Researcher: The target is an anti-sigma factor antagonist from Desulfovibrio, possibly just one domain of it. The site is a mostly helical surface, and the binder is a nanobody.

Target sequence: MMSTRQIWKAEQQGSAIALSGEIDYTVTTQVRSYLLEQAGQGTGAMSLHLGELEYLDSSGLAVLIELRRVLMQAGRSLTVTAVSAQVRKIFNLTQVGQLFGV

Starting nanobody: QVQLQESGGGLVQAGGSLRLSCAASGSILEYYFRGWYRQAPGKQREFVAISDRGLQADAGSVKGRFTISRDNAKNTVYLQMNSLEPEDTAVYYCNVLEGSSAYWGQGTQVTVSA

The two are predicted to dock like this:
């Protein structure tokens, strides 16, 4: 069976996870599963680097908000250390950037 | 173009309930993000509850007392507010993010008296 080529990538960058490429509704299930699994493997604050994320829509934003809530329920925090111009636009349009320290 | 109209606000006693509605006008076939926000006097606007295709999150300050739902046939999003407290007094706004385009309503006042 040929695998579907991914339009998004995740990479460990020191203590942060960098997301790159495009996150839209077609991949949000995969992204959600990956991030929640990474959260379950850690015990402290989680950091995301989104500076190379070229596209984030409303479905991707909802994943980030859910991840933050899950971490907070465990007494942990989620910080976004960088954003692309498109992600900044989404944060500005929804006025939720402060939830992530942006 | 999309216009949002909130309704259902008003004066209610503490412990009471209200249901807010956010109706969208125009042809809207795909909504991925629905959110409710509020702004109390002298405070910044804060999110209250959001929903996108089965994902839901609420602000910790509402402690699960608020439930968001929607009726796609009517292009309407609802906020069911139960066990209201005076601290819930605010202007409530709905927001729709469709892809990367955002639309806001004008707000509806909710006042909760002791």

Modeller: Every structure and effect on binding here is computed, not measured. Numbering runs sequentially along each chain, without an antibody scheme. Initially, the binder's CDR2 lies against the target's Ser59, Ala62 and Ile65, and its CDR3 against Ile90 and Leu93.

Researcher: If the binder acquires tyrosine in place of Asp52 and valine in place of Ser100, which way does binding move?

Modeller: Upward, the predictions say, making this the baseline. Position 52 trades the target's Ser59 for Ala62. Where serine only grazed the target, Val100 in CDR3 packs against Tyr55, Asp57 and Ile90. Added nonpolar contact may help, but the pose also shifts, and neither mutation can be credited alone.

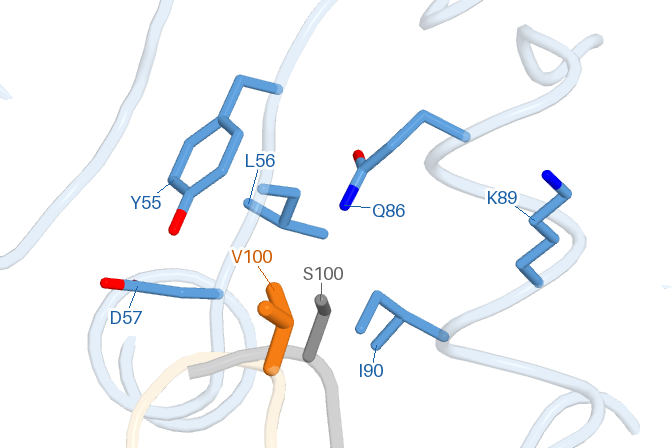
Valine in place of Ser100 near the target's Tyr55, Asp57 and Ile90, with the old side chain gray, the new one orange and target residues blue. In every panel, a dashed line is a polar contact in that particular model; the text counts only contacts that most of the models share.

Researcher: Does arginine in place of Tyr52, with leucine in place of Ala57, compromise recognition?

Modeller: No, predicted recognition improves, and both carry forward. Arg52 still rests on the target's Ala62. Alanine at 57 reached only the target's Leu99, while leucine adds Ile65 and Val96. Filling that hydrophobic patch is a plausible reason, though this step doesn't isolate it.

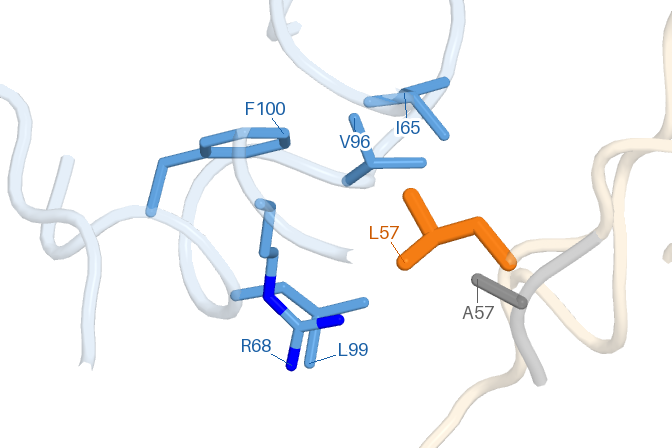
Leucine in place of Ala57, with the target's Ile65, Val96 and Leu99.

Researcher: Would you expect tyrosine in place of Phe33 and lysine in place of Gly99 to help engagement?

Modeller: No, they should hinder it severely, so the baseline stays. No reliable pose emerges. Phe33 in CDR1 lay against the target's Ser58, Ala62 and Ile65, and Gly99 in CDR3 hydrogen-bonded to Ser58 through its backbone. Either an added hydroxyl or a long side chain could crowd that close approach.

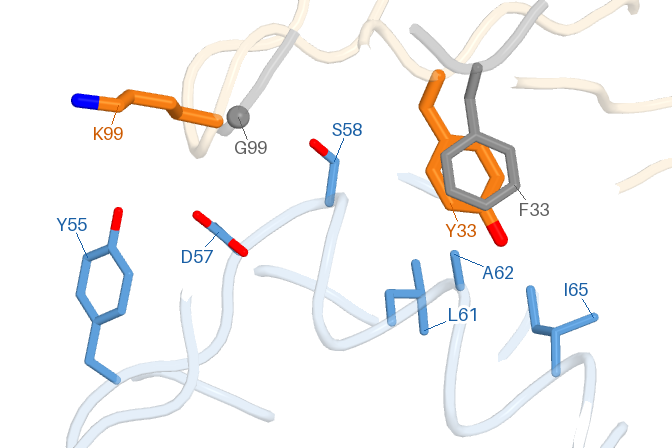
Tyrosine in place of Phe33 and lysine in place of Gly99, with the target's Ser58, Ala62 and Ile65.

Researcher: Is histidine in place of Tyr31 favourable or unfavourable?

Modeller: Favourable in the model, and it joins the baseline. Neither side chain at this CDR1 position touches the target consistently, so contacts don't explain the gain.

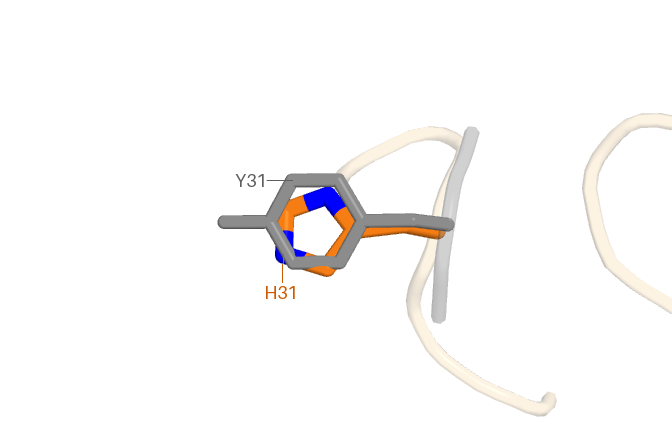
Histidine in place of Tyr31, with no target residue near enough to draw.

Researcher: Does tryptophan in place of Phe33 enhance binding?

Modeller: No, it reduces predicted binding and is dropped. Tryptophan keeps the contacts with the target's Ala62 and Ile65, packs on Ser58 and hydrogen-bonds to its backbone. The larger ring may fit poorly despite touching more.

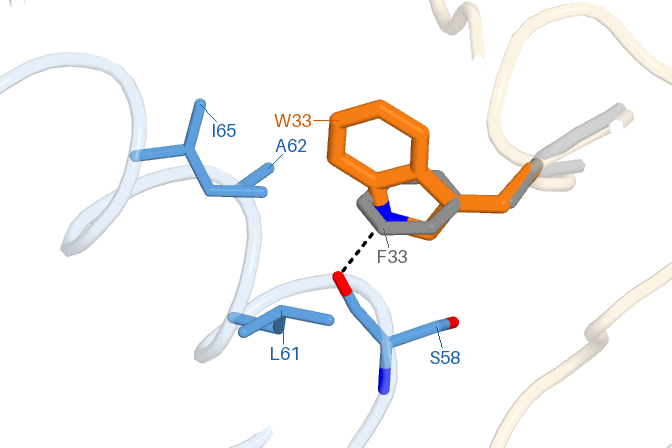
Tryptophan in place of Phe33, with the target's Ser58, Ala62 and Ile65.

Researcher: Should aspartate in place of Arg52 leave binding intact, or change it?

Modeller: Change it, for the worse, by prediction, so arginine stays. Both touch the target's Ala62, but neighbouring contacts rearrange, with the binder's Phe33 losing Ala62 and Phe47 losing Val96. A short, charged side chain may be awkward against alanine's methyl group.

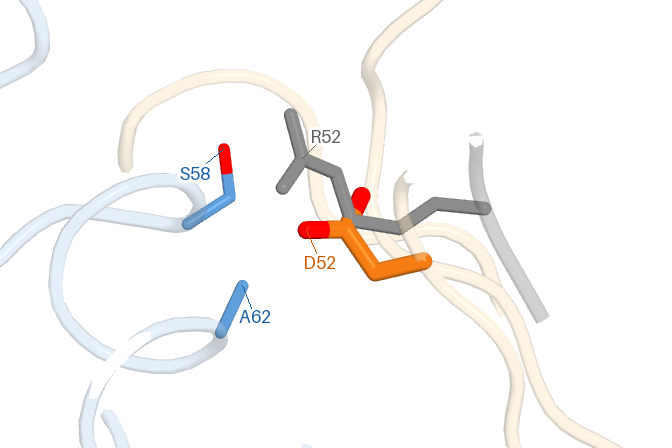
Aspartate in place of Arg52, with the target's Ser58 and Ala62.

Researcher: Suppose the baseline takes asparagine in place of Leu55. Where does binding go?

Modeller: Probably nowhere; the prediction is about flat, and the baseline stands. Leucine in CDR2 packs against the target's Ile65, whereas asparagine just brushes Arg69. That packing seems dispensable.

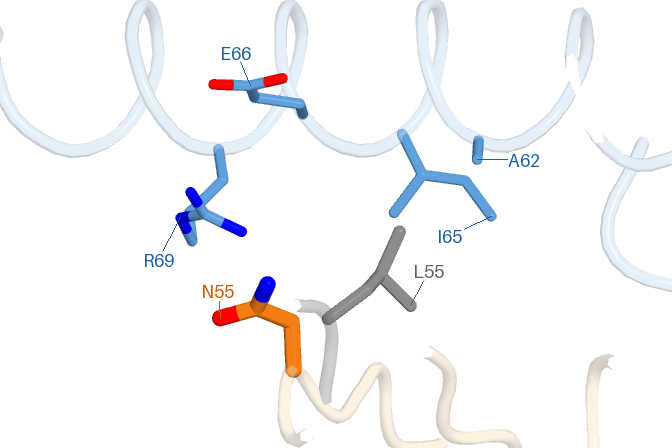
Asparagine in place of Leu55, with the target's Ile65 and Arg69.

Researcher: Do aspartate in place of Gly54 and arginine in place of Leu57 compromise recognition?

Modeller: Yes, predicted recognition suffers badly, and neither is kept. Position 54 has no lasting contact either way. Arg57 gives up the target's Ile65 and Val96 and hardly reaches Leu99. Charge probably suits that hydrophobic patch poorly, though losing glycine could also strain CDR2.

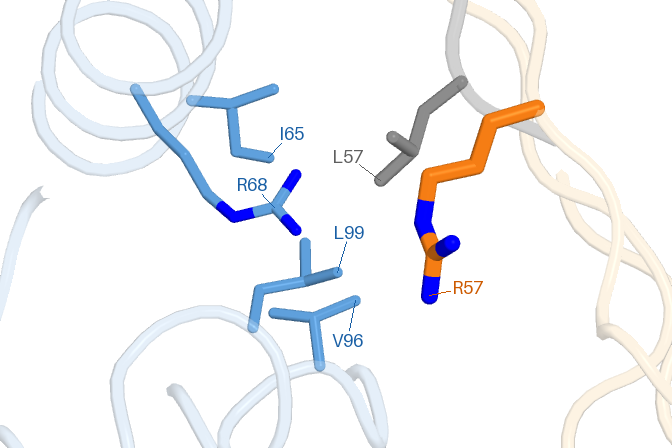
Arginine in place of Leu57, with the target's Ile65, Val96 and Leu99.

Researcher: Would arginine in place of Phe33 and leucine in place of Arg52 help engagement?

Modeller: No, they should greatly hinder it, leaving the baseline unchanged. Both original residues touched the target's Ala62, and Phe33 also met Ile65; the variant has no dependable pose. Burying a charge at 33 could be costly, but the effects can't be separated.

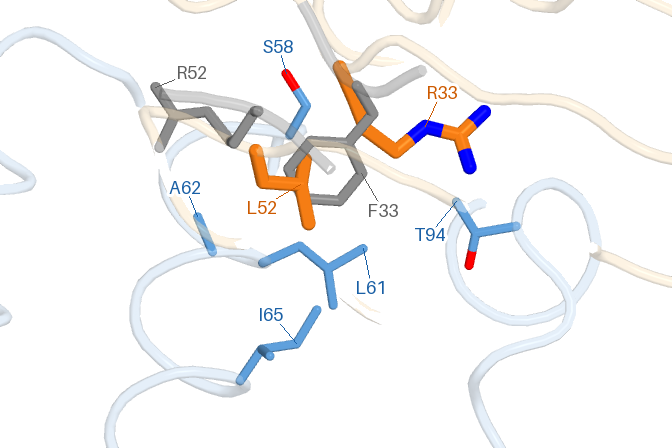
Arginine in place of Phe33 and leucine in place of Arg52, with the target's Leu61, Ala62 and Ile65.

Researcher: Is glutamate in place of Arg52, with glycine in place of Leu97, favourable or unfavourable?

Modeller: Strongly unfavourable, as computed, so both are discarded. The pose becomes uncertain. Glycine removes a CDR3 side chain that lay against the target's Ser58 and Leu93, and glutamate puts an acid where arginine met Ala62. Either might be responsible.

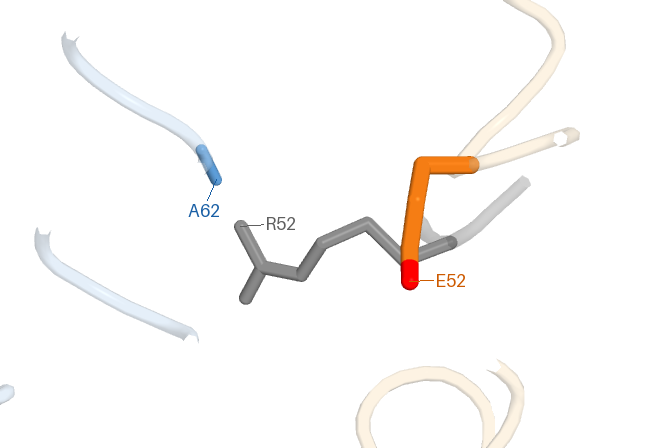
Glutamate in place of Arg52, overlaid on the earlier design's pose beside the target's Ala62.

Researcher: Does tyrosine in place of Leu57 enhance binding?

Modeller: No, modelled binding falls, and leucine stays. Tyrosine holds the target's Ile65 and reaches Arg69, but loses Val96 and Leu99. A branched aliphatic side chain apparently fits this patch better than a long ring with a polar tip.

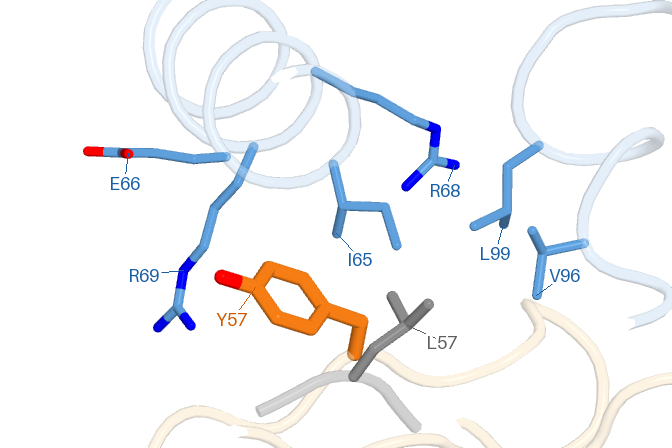
Tyrosine in place of Leu57, with the target's Ile65, Arg69, Val96 and Leu99.

Researcher: Should lysine in place of Arg52 leave binding intact?

Modeller: It is predicted to change for the worse, so the baseline holds. Lysine keeps both the positive charge and the contact with the target's Ala62, leaving the loss unexplained. Charge alone seems insufficient here.

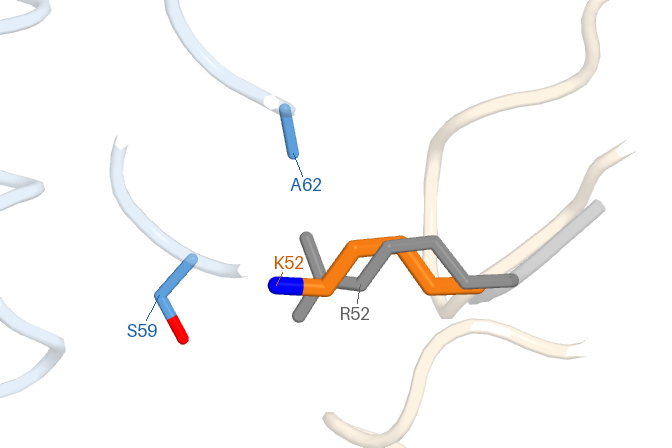
Lysine in place of Arg52, with the target's Ser59 and Ala62.

Researcher: With tyrosine in place of Gly54 and proline in place of Leu55, which way does binding move?

Modeller: Most likely far downward, and the pair is dropped. The model finds no trustworthy pose. Gly54 had no stable contact, and Leu55's packing on the target's Ile65 seemed dispensable, so I suspect a distorted CDR2. Both mutations restrict backbone freedom.

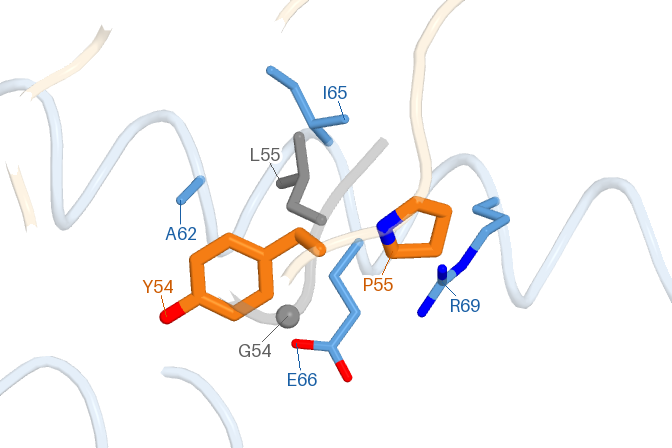
Tyrosine in place of Gly54 and proline in place of Leu55, overlaid on the earlier design's pose near the target's Ala62, Ile65 and Arg69.

Researcher: Does valine in place of both Arg52 and Leu55 compromise recognition?

Modeller: No, computed recognition improves, giving a new baseline. Val52 keeps the target's Ala62, and Val55 adds Glu66 to Ile65. The binder's His31 gains a backbone hydrogen bond to Ser58, while Phe33 leaves Ala62 and picks up Thr94 and Val96. Compact side chains may let the surfaces settle together, though the credit can't be divided.

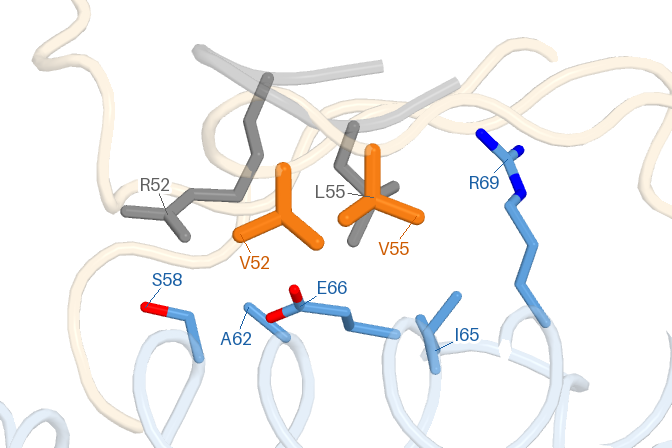
Valine in place of Arg52 and Leu55, with the target's Ala62, Ile65 and Glu66.

Researcher: Would you expect asparagine in place of His31 and tryptophan in place of Leu57 to help?

Modeller: No, they should hinder engagement, so neither carries forward. Asn31 preserves the backbone bond to the target's Ser58. Trp57 keeps Leu99 and extends to Arg68 and Arg69. As with tyrosine, a large ring may fit poorly there, but asparagine could contribute.

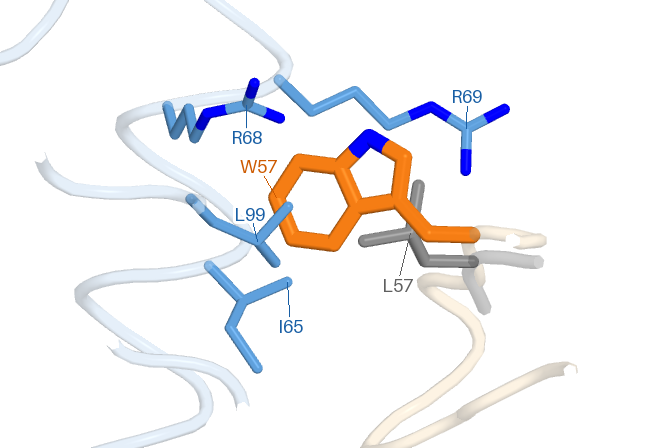
Tryptophan in place of Leu57, with the target's Arg68, Arg69 and Leu99.

Researcher: Is leucine in place of Phe33 favourable or unfavourable?

Modeller: Favourable, by prediction, and it is kept. Leucine retains the target's Leu61 and exchanges Thr94 and Val96 for Ser58. The binder's His31 now packs against Tyr25 and Ser59, and Phe47 regains Val96. Given tryptophan's result, a smaller hydrophobic residue probably lets its neighbours seat better.

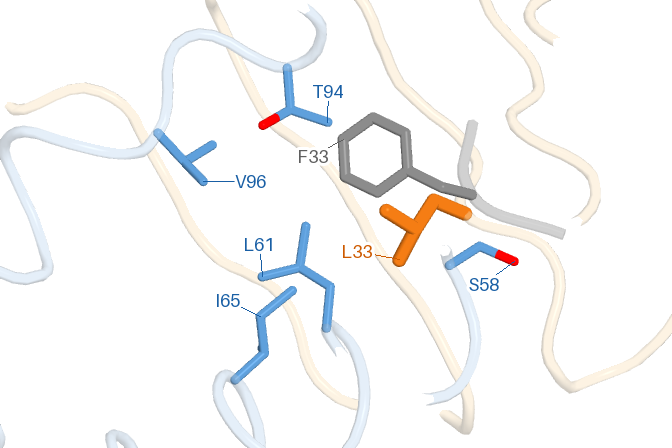
Leucine in place of Phe33, with the target's Ser58, Leu61, Thr94 and Val96.

Researcher: Which design is best overall?

Modeller: That one, with a confidently modelled interface and far better predicted binding than the start. Its new residues are His31, Leu33, Val52, Val55, Leu57 and Val100.

Final nanobody: QVQLQESGGGLVQAGGSLRLSCAASGSILEHYLRGWYRQAPGKQREFVAISVRGVQLDAGSVKGRFTISRDNAKNTVYLQMNSLEPEDTAVYYCNVLEGVSAYWGQGTQVTVSA

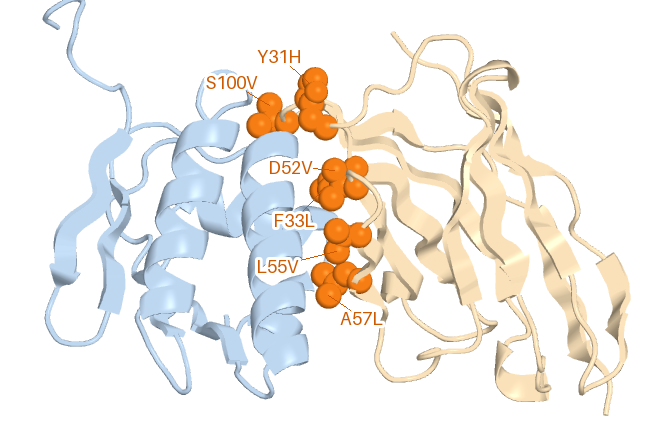
The whole final complex, with the target pale blue, the binder pale orange and side chains that differ from the start as orange spheres.

Researcher: What does this target want from a binder?

Modeller: The predictions favour modestly sized aliphatic side chains. The binder's Leu57 covers the target's Ile65, Val96, Leu99 and Phe100, and its Leu33 meets Ser58 and Leu61. Those two choices have support from single mutations. The valines arrived in paired mutations: 52 and 55 lie on the helix bearing the target's Ala62 and Ile65, and 100 by Tyr55, Asp57 and Ile90.

The favoured design also has backbone hydrogen bonds from the binder's His31, Leu97 and Gly99 to the target's Ser58, while framework residues Tyr37, Arg45 and Phe47 hold the target's Thr94 and Gln95 region.

The predictions argue against tryptophan at binder position 33, tyrosine at 57, and aspartate or lysine at 52. On evidence from pairs alone, they also discourage arginine at 33 or 57, proline at 55, and replacing Gly54, Leu97 or Gly99.